Designing a nanobody against a HEAT repeat protein from Crateriforma conspicua

This site poses a problem of mixed charge. Its largely helical surface carries acidic side chains in one region and arginines in another, with aromatic rings among them. A binder must suit both regions while repaying the cost of stripping water from charged groups.

The target is a HEAT repeat protein from Crateriforma conspicua, or possibly one domain of it: MSTSEHEAVLNQDLFSDDTVRLMAVLRAITLIDEVSLSRMDLPCASRLVELTGHSAEMVRIGSAEALECGLPVHADEVPRLCELLADQQHGDVSYWAATLLGRCGAAGGLGGHWAEAIMALESCLTDSHFLPTRERAAWALGRIGQKAAGAMPVLRNIAEDAPPRLRRLAIEALESIRGFAA

The starting binder is a 126-residue nanobody: QVQLQESGGGLVQAGGSLTLSCAVSGLTFPIYSMGWFRQAPGKEREFVAAIRWVRGRTYYTDSVKGRFTISRDNAKNTVFLQMNSLKPEDTAVYYCAAFAYAGADSIYYEDDVDYWGQGTQVTVSS

Predicted complex (target, then binder):
């Protein structure tokens, strides 16, 4: 099966209402070798993030495992990830949205959406009810680097008065945004 | 409820070997990483080794590199620490640890641990 045919099947099944088909495609993604997975050209990473909030436990677990494998994020998914970052019902959804924005930013893949992504991550630092999501947003801003300079005031406040892990991640983000300008 | 149960601790002579295992139960969400910390008498708990749940990349503190090997059994939700060439300095309570979320990508801080085992004693005699 060609790469294009493989991708079409994956994308179709990721939107299925059938839990059995969902579990099968999620498992299949985890079996794709890292090099082949990194070359995939379908905008399905944001759908995997949605599935981390699925009603079925095995779908939530399977989608998170697939996301750990490193499926690439296309720039046209960034607006959807920013929407998912604001999710206050499902902490795993917002956590993975922050993760993918950080991975995408580090790879230079945010495209014309970089300012939107930075603003969404900055808002998440203060507004999210989920501590792991706030932690991951701080990490993501650091991965984006110098373009995230506008978030430095919020990160400084967090570095002074937050739980230890979030405080450490804010300090690390500040260092990365400055580019270690010694 | 996620539960971690260590086994395999005990008394061993210097230069000997020991295998620790950690059985994981109650998972209702993915785990980012699993690992081991240890606490010697009068000291703070320190990182020993970790393994990524997906794709199995391993990490070790410098003092155990080349002597300890962390591994997992994909089918049994079990993590192992093979400890070879044991030294009296390795005497400690060894704790299994689970990280539900990635903090810093490859640095394993105690504060980042979401779930702890009860600990198992390893004693290395001269």
């Amino acid at each position: 099966m060609s790469t294009s045919e493989h991708e079409a099947v994956l994308n179709q099944d990721l939107f299925s209402d059938d839990t059995v088909r969902l579990m099968a495609v999620l498992r299949a993604i985890t079996l794709i070798d890292e090099v082949s997975l990194s070359r995939m050209d379908l905008p399905c990473a944001s759908r995997l993030v949605e599935l981390t909030g699925h009603s079925a436990e095995m779908v939530r677990i399977g989608s998170a495992e697939a996301l750990e494998c490193g499926l690439p994020v296309h720039a046209d998914e960034v607006p959807r990830l920013c929407e998912l970052l604001a999710d206050q019902q499902h902490g795993d959804v917002s956590y993975w949205a922050a993760t993918l924005l950080g991975r995408c930013g580090a790879a230079g893949g945010l495209g014309g959406h970089w300012a939107e992504a930075i603003m969404a991550l900055e808002s998440c630092l203060t507004d999210s009810h989920f501590l792991p999501t706030r932690e991951r947003a701080a990490w993501a801003l650091g991965r984006i680097g110098q373009k995230a300079a506008g978030a430095m005031p919020v990160l400084r406040n967090i570095a002074e008065d937050a739980p230890p892990r979030l405080r450490r991640l804010a300090i690390e983000a500040l260092e990365s945004i400055r580019g270690f300008a010694a | 409820q996620v539960q971690l149960q260590e086994s395999g601790g005990g008394l061993v002579q210097a230069g000997g070997s020991l295998t620790l295992s950690c059985a994981v139960s109650g998972l209702t969400f993915p785990i980012y990483s699993m690992g081991w910390f240890r606490q010697a008498p009068g000291k703070e708990r320190e990182f020993v080794a970790a393994i990524r749940w997906v794709r199995g990349r391993t990490y070790y503190t410098d003092s155990v590199k080349g002597r300890f090997t962390i591994s997992r059994d994909n089918a049994k939700n079990t993590v192992f620490l093979q400890m070879n060439s044991l030294k009296p300095e390795d005497t400690a309570v060894y704790y299994c640890a689970a990280f539900a979320y990635a903090g810093a990508d490859s640095i394993y801080y105690e504060d980042d641990v979401d779930y702890w085992g009860q600990g198992t004693q390893v004693t290395v005699s001269s």

Nothing here was measured: all structures and outcomes are computed predictions. Numbering runs sequentially along each chain, without an antibody scheme. Each variant mutates the best design so far and is compared with it.

What is the predicted effect of p.Ala102Gly on binding? Improvement. In the binder's CDR3 loop, Ala102 only grazes target Tyr95, Arg136 and Arg165, whereas glycine makes backbone hydrogen bonds to Tyr95 and Arg165. Losing the methyl group probably lets the backbone settle closer. This becomes the best design so far.

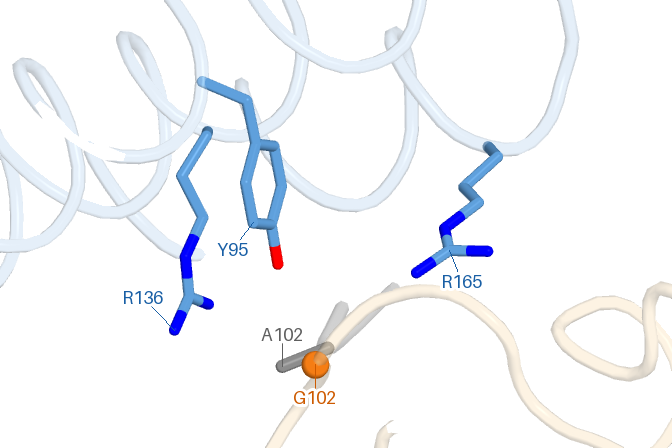
p.Ala102Gly beside target Tyr95, Arg136 and Arg165, with the old side chain gray, the new one orange and target residues blue. Throughout, dashed lines are the polar contacts of just the one model drawn; a bond that most other predictions lack is treated as absent in the text.

Is p.Thr28Ser with p.Tyr32Phe a favourable change in CDR1? No, it is predicted to be unfavourable. Ser28 brushes target Glu57, as threonine did, but no longer Ile61, while Phe32 rests against Glu68 much as tyrosine did. Binder Asp112 also stops packing against target Arg165. Neither mutation can be blamed alone, and both are dropped.

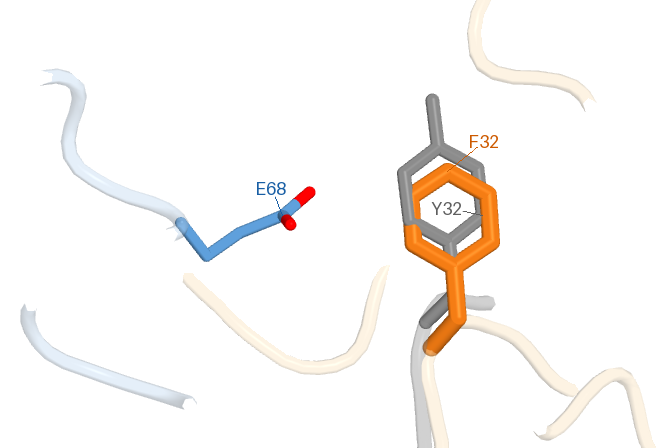
p.Tyr32Phe beside target Glu68.

Do p.Tyr32His, p.Trp53Lys and p.Tyr101Lys together make the binder less effective? No, it is predicted to be about equally effective. His32 still lies against target Glu68. Lys53 in CDR2 turns a faint contact with Glu65 into a salt bridge, and Lys101 in CDR3 pairs with Asp92 while keeping the packing on Tyr95 and Pro132. However, binder Val54 shifts from Glu65 and Glu68 to Cys69, and Gly102 loses its bond to Tyr95. Gains and losses may cancel, and the set is not kept.

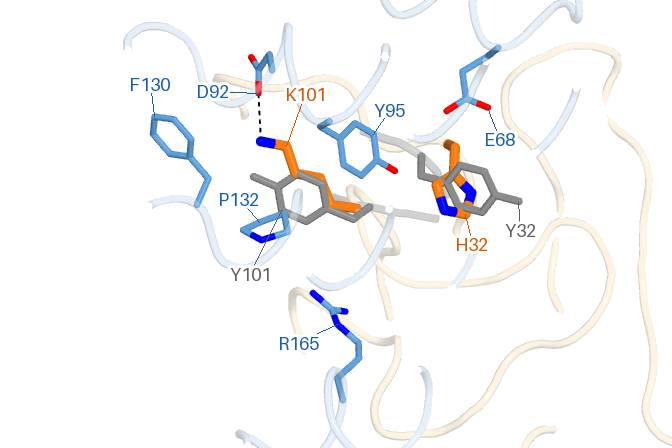
p.Tyr101Lys and p.Tyr32His with target Glu68, Asp92, Tyr95 and Pro132.

What happens to binding if p.Val54Ile is introduced? Predicted binding decreases sharply. Valine in CDR2 nestles against target Glu65 and Glu68, while the larger isoleucine touches Thr30 and Glu65 and leaves Glu68. The added carbon may fit poorly in this version of the loop, although so small a shift hardly explains so large a loss. Valine stays.

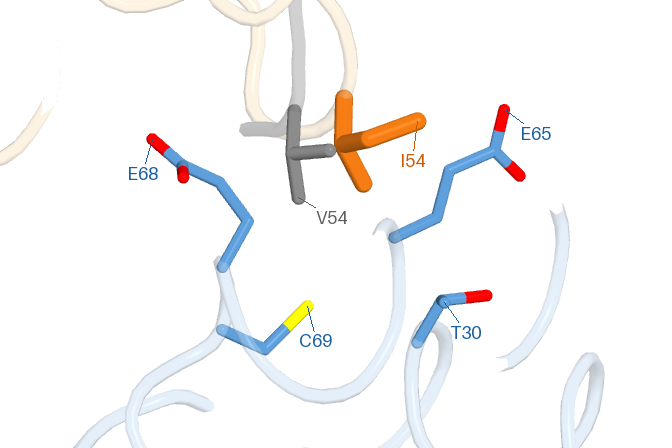
p.Val54Ile among target Thr30, Glu65, Glu68 and Cys69.

Is the combination of p.Tyr32Asn, p.Tyr101Asn and p.Gly102Gln neutral for binding? No, it is predicted to be highly detrimental. Asn32 hydrogen-bonds to target Glu68, but Asn101 trades ring packing on Tyr95 for a backbone bond. Gln102 packs and bonds with Tyr95 yet loses the bond to Arg165. The new polar contacts apparently cannot replace what the rings and glycine provide, and the variant is discarded.

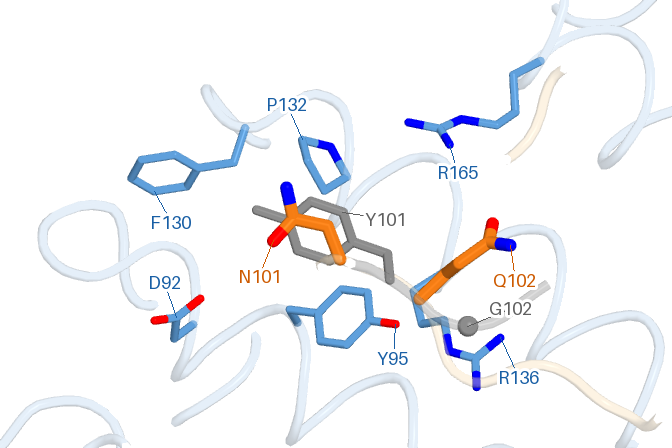
p.Tyr101Asn and p.Gly102Gln with target Tyr95, Pro132 and Arg165.

How would you sum up the predicted effect of p.Tyr101Phe? A steep decline. Without the hydroxyl, the ring keeps its contact with target Pro132 but loses Tyr95. A polar tip reaching toward Asp92 may help seat this residue, which would fit the tolerated lysine variant, although tyrosine shows no bond to Asp92 at this stage. Tyrosine is retained.

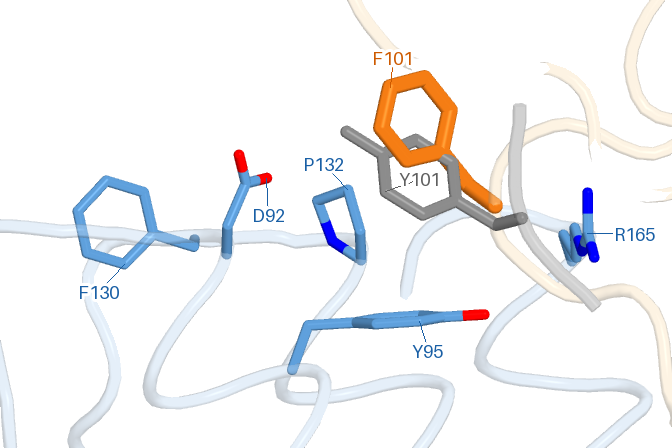
p.Tyr101Phe near target Asp92, Tyr95 and Pro132.

Would p.Val54Ser, p.Tyr109Glu and p.Asp114Ile together favour binding? No, the prediction is strongly unfavourable. Beforehand, Val54 lies against target Glu65 and Glu68, while in CDR3 Tyr109 leans on Arg168 and Asp114 skims Arg165. The mutated binder cannot be placed reliably, so its contacts are unknown. It is set aside.

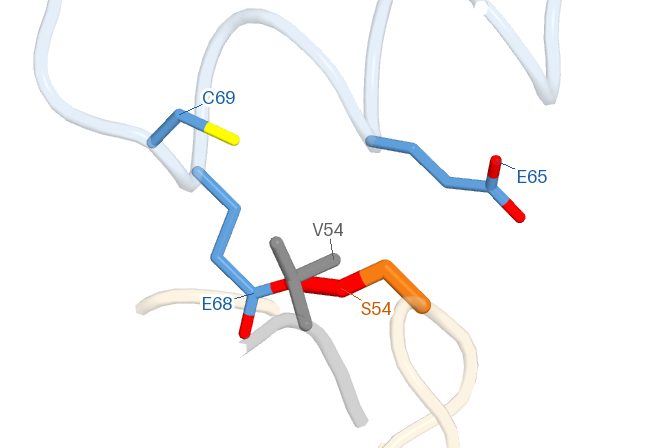
p.Val54Ser with target Glu65, Glu68 and Cys69.

Does p.Leu27Tyr make the binder less effective? Yes, it is predicted to be less effective. Leu27 in CDR1 has no lasting contact, and tyrosine merely brushes target Glu57. Binder Tyr32 gains packing and a hydrogen bond with Trp96, while Asp112 loses its packing on Arg165. These changes do not clearly account for the decline. Leucine stays.

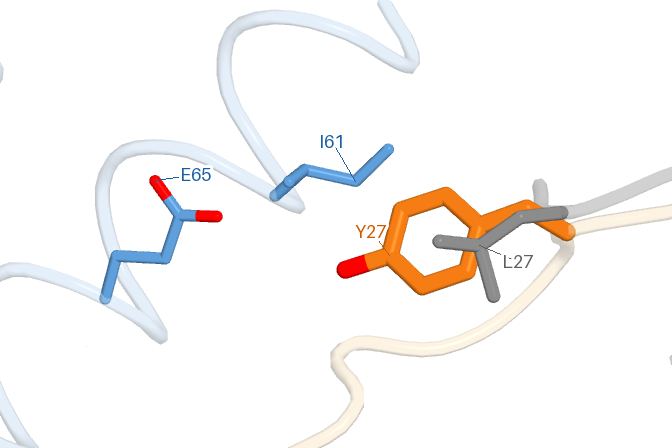
p.Leu27Tyr with target Ile61 and Glu65.

Suppose p.Arg52Lys is introduced in CDR2: what happens? Predicted binding decreases. Lysine preserves arginine's salt bridge with target Glu68, and binder Tyr101 even gains a hydrogen bond to Asp92, so the contacts leave the loss unexplained. The mutation is not adopted.

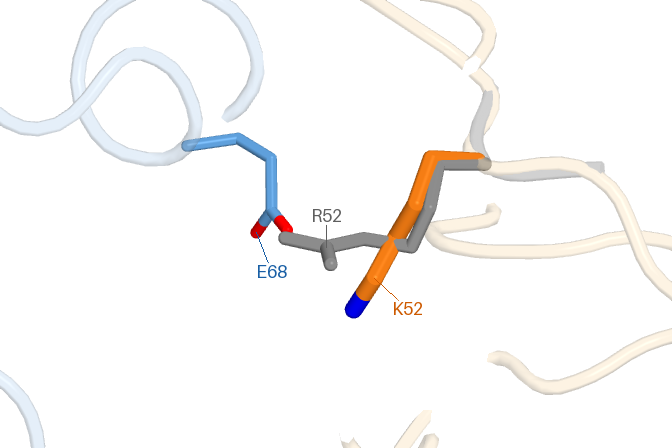
p.Arg52Lys beside target Glu68.

Is p.Val54Arg a neutral change? No, it is predicted to be severely detrimental. A positive charge might seem suited to target Glu65 and Glu68, against which valine packs, but no dependable binding pose emerges. Arginine may be too long for the space, and valine remains.

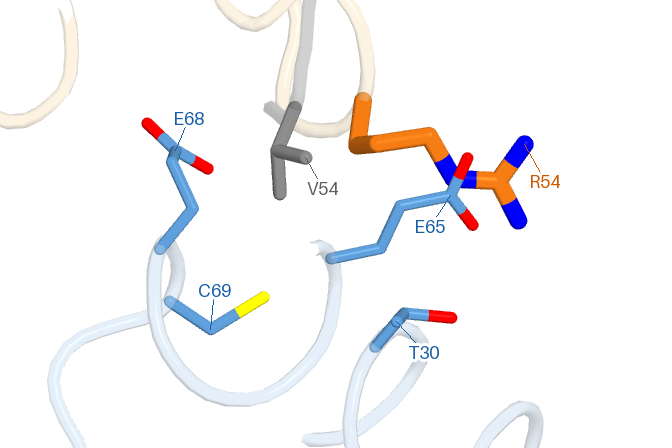
p.Val54Arg with target Thr30, Glu65, Glu68 and Cys69.

In brief, what is the predicted consequence of p.Leu27His with p.Arg55Ile? A large decline. Residue 27 makes no stable contact either way. Arg55 in CDR2 hydrogen-bonds to the backbone of target Ile32 and lies along Glu34 and Cys69, whereas isoleucine cannot donate that bond and only grazes Glu68 and Cys69. This is the likelier cause, though it is not tested alone. Both mutations are dropped.

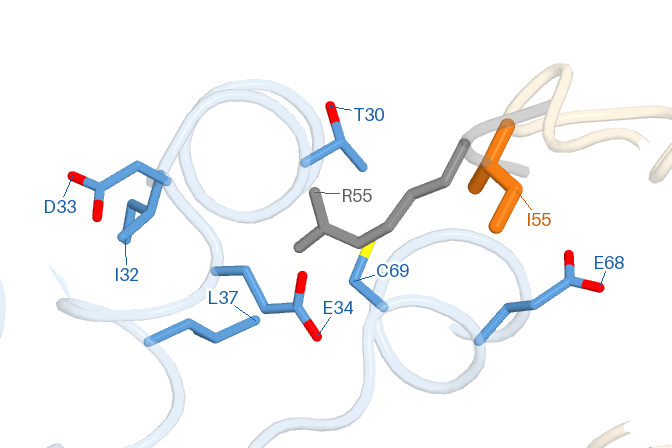
p.Arg55Ile near target Ile32, Glu34, Glu68 and Cys69.

Are p.Arg52Lys, p.Val54Ile and p.Ala104Asp favourable together? Yes, they are predicted to be favourable. Residue 52 gives up its salt bridge with target Glu68, and Ile54 packs against Glu65 but not Glu68. In CDR3, where Ala104 had no regular partner, aspartate forms salt bridges with Arg103 and Arg136 and packs against Trp139. Binder Gly102 gains a backbone bond to Arg136, and Arg55 bonds to the backbone of Cys69.

The first two mutations each lowered predicted binding alone, so the new charge pairing is a plausible explanation, but p.Ala104Asp is never isolated. All three enter the new best design so far.

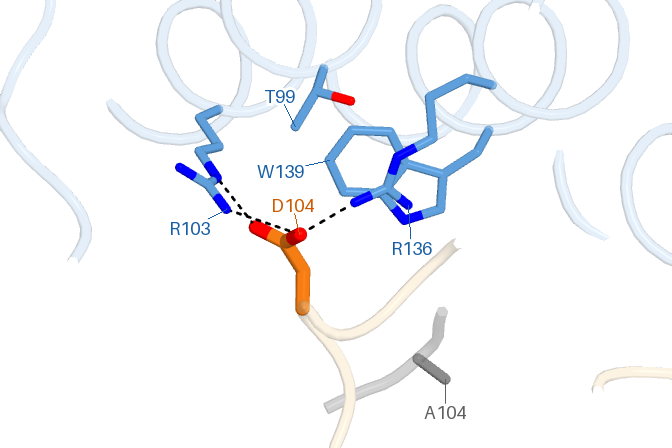
p.Ala104Asp with target Arg103, Arg136 and Trp139, the old binder overlaid on the new pose.

Does p.Phe29His with p.Asp114Ser make the binder less effective? No, it is predicted to be more effective. Phe29 in CDR1 scarcely reaches target Ile61, while histidine packs against Asp92 and hydrogen-bonds to it, as its polar ring allows. Ser114 gives up the salt bridge that aspartate now makes with Arg165, but binder Tyr101 gains bonds to Asp92 and, through backbone, Arg165. The credit cannot be divided, and both mutations join the best design so far.

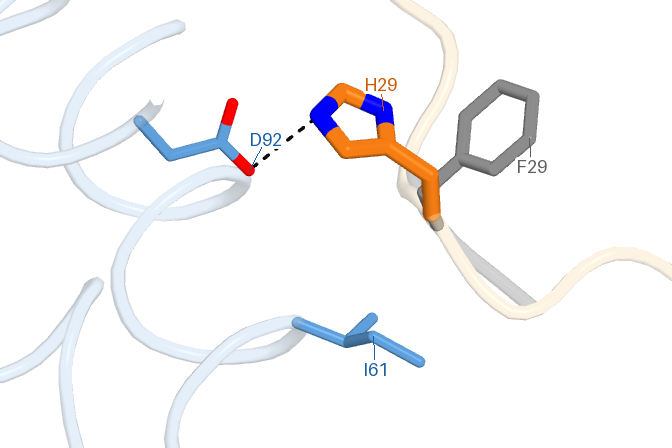
p.Phe29His with target Ile61 and Asp92.

What happens when p.Leu27Phe, p.Asp104Glu and p.Asp111Ser are introduced? Predicted binding falls steeply. Residue 27 loses a faint contact with target Glu57. Glu104 still pairs with Arg103 and Arg136, but loses packing on Arg103 and Trp139 and brings its negative charge near Glu68. In CDR3, residue 111 exchanges a salt bridge with Arg168 for a hydrogen bond and stops packing on Arg165. Repulsion and weaker charge pairing may both contribute. None is kept.

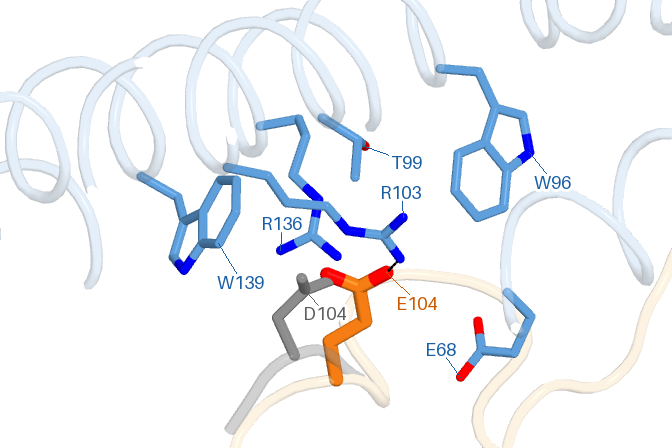
p.Asp104Glu among target Glu68, Arg103, Arg136 and Trp139.

Is the set of p.Tyr32Gln, p.Gly102Lys and p.Asp104Thr neutral? No, it is predicted to be very detrimental. Gln32 hardly reaches target Glu68, Lys102 keeps the backbone bond to Tyr95 but not Arg136, and Thr104 forfeits the salt bridges with Arg103 and Arg136. Binder His29 also lets go of Asp92. Removing an acid and adding a base probably suits this arginine-rich patch poorly, and the set is discarded.

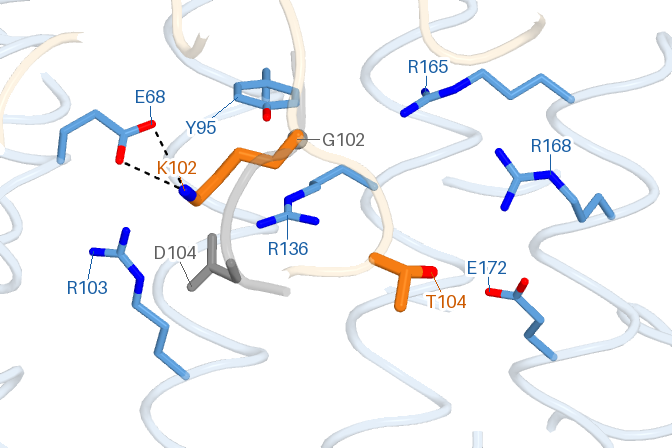
p.Gly102Lys and p.Asp104Thr with target Tyr95, Arg103, Arg136 and Glu172.

What effect is predicted for p.Leu27Tyr in the present design? Negligible. Leucine only skims target Glu57, while tyrosine now packs against Ile61 and hydrogen-bonds to Glu65. The same mutation was unfavourable earlier, so context matters, and extra contacts need not bring a gain. It is not carried forward.

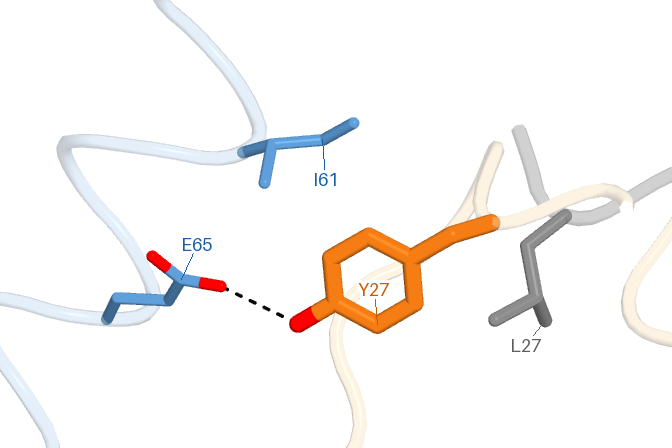
p.Leu27Tyr beside target Ile61 and Glu65.

Is p.Tyr32Phe with p.Gly103Thr a favourable change? No, it is predicted to be unfavourable. Residue 32 extends its packing from target Glu68 to Ala64, Glu65 and Trp96, but in CDR3 Thr103 loses glycine's light contact with Arg136. Binder Tyr101 also loses its bonds to Asp92 and Arg165 and its packing on Phe130. A displaced CDR3 may outweigh the added packing, and the pair is dropped.

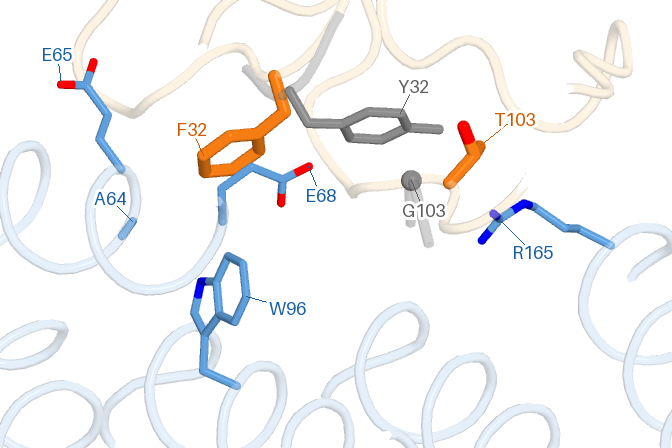
p.Tyr32Phe and p.Gly103Thr with target Ala64, Glu65, Glu68, Trp96 and Arg165.

The best design overall carries p.Phe29His, p.Arg52Lys, p.Val54Ile, p.Ala102Gly, p.Ala104Asp and p.Asp114Ser. It is predicted to bind far better than the starting nanobody, and its interface is modelled with confidence.

Its sequence is: QVQLQESGGGLVQAGGSLTLSCAVSGLTHPIYSMGWFRQAPGKEREFVAAIKWIRGRTYYTDSVKGRFTISRDNAKNTVFLQMNSLKPEDTAVYYCAAFAYGGDDSIYYEDDVSYWGQGTQVTVSS

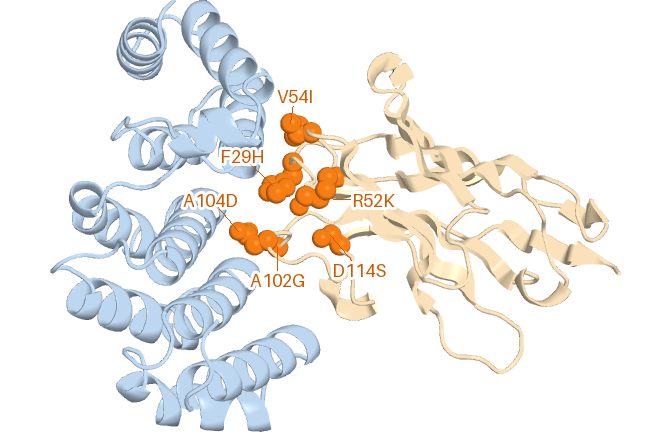
The final complex, with the target pale blue, the binder pale orange and side chains that differ from the start as orange spheres.

On the target's basic side, the predictions favour an acidic CDR3: the short Asp104 against Arg103, Arg136 and Trp139, and Asp111 and Asp112 against Arg165 and Arg168, with Tyr109 packing alongside. They favour glycine at binder position 102, for backbone bonds to target Tyr95 and Arg136, and tyrosine at 101, which packs against Tyr95, Phe130 and Pro132 while bonding to Asp92.

On the acidic side, they favour a polar ring at binder position 29 for target Asp92, Pro30 against Ile61 and Ala64, and Tyr32 against Glu68. Position 54 suits a compact hydrophobic residue, with isoleucine succeeding only alongside other mutations, and Arg55 supplies the reach to the backbone of target Ile32.

The predictions argue against phenylalanine at binder position 101 and arginine at 54. Less certainly, since these come in combinations, they disfavour bulk at 102 or 103, a longer or uncharged residue at 104, and the loss of Arg55 or Asp111. Even a conservative mutation needs judging in the design that will carry it.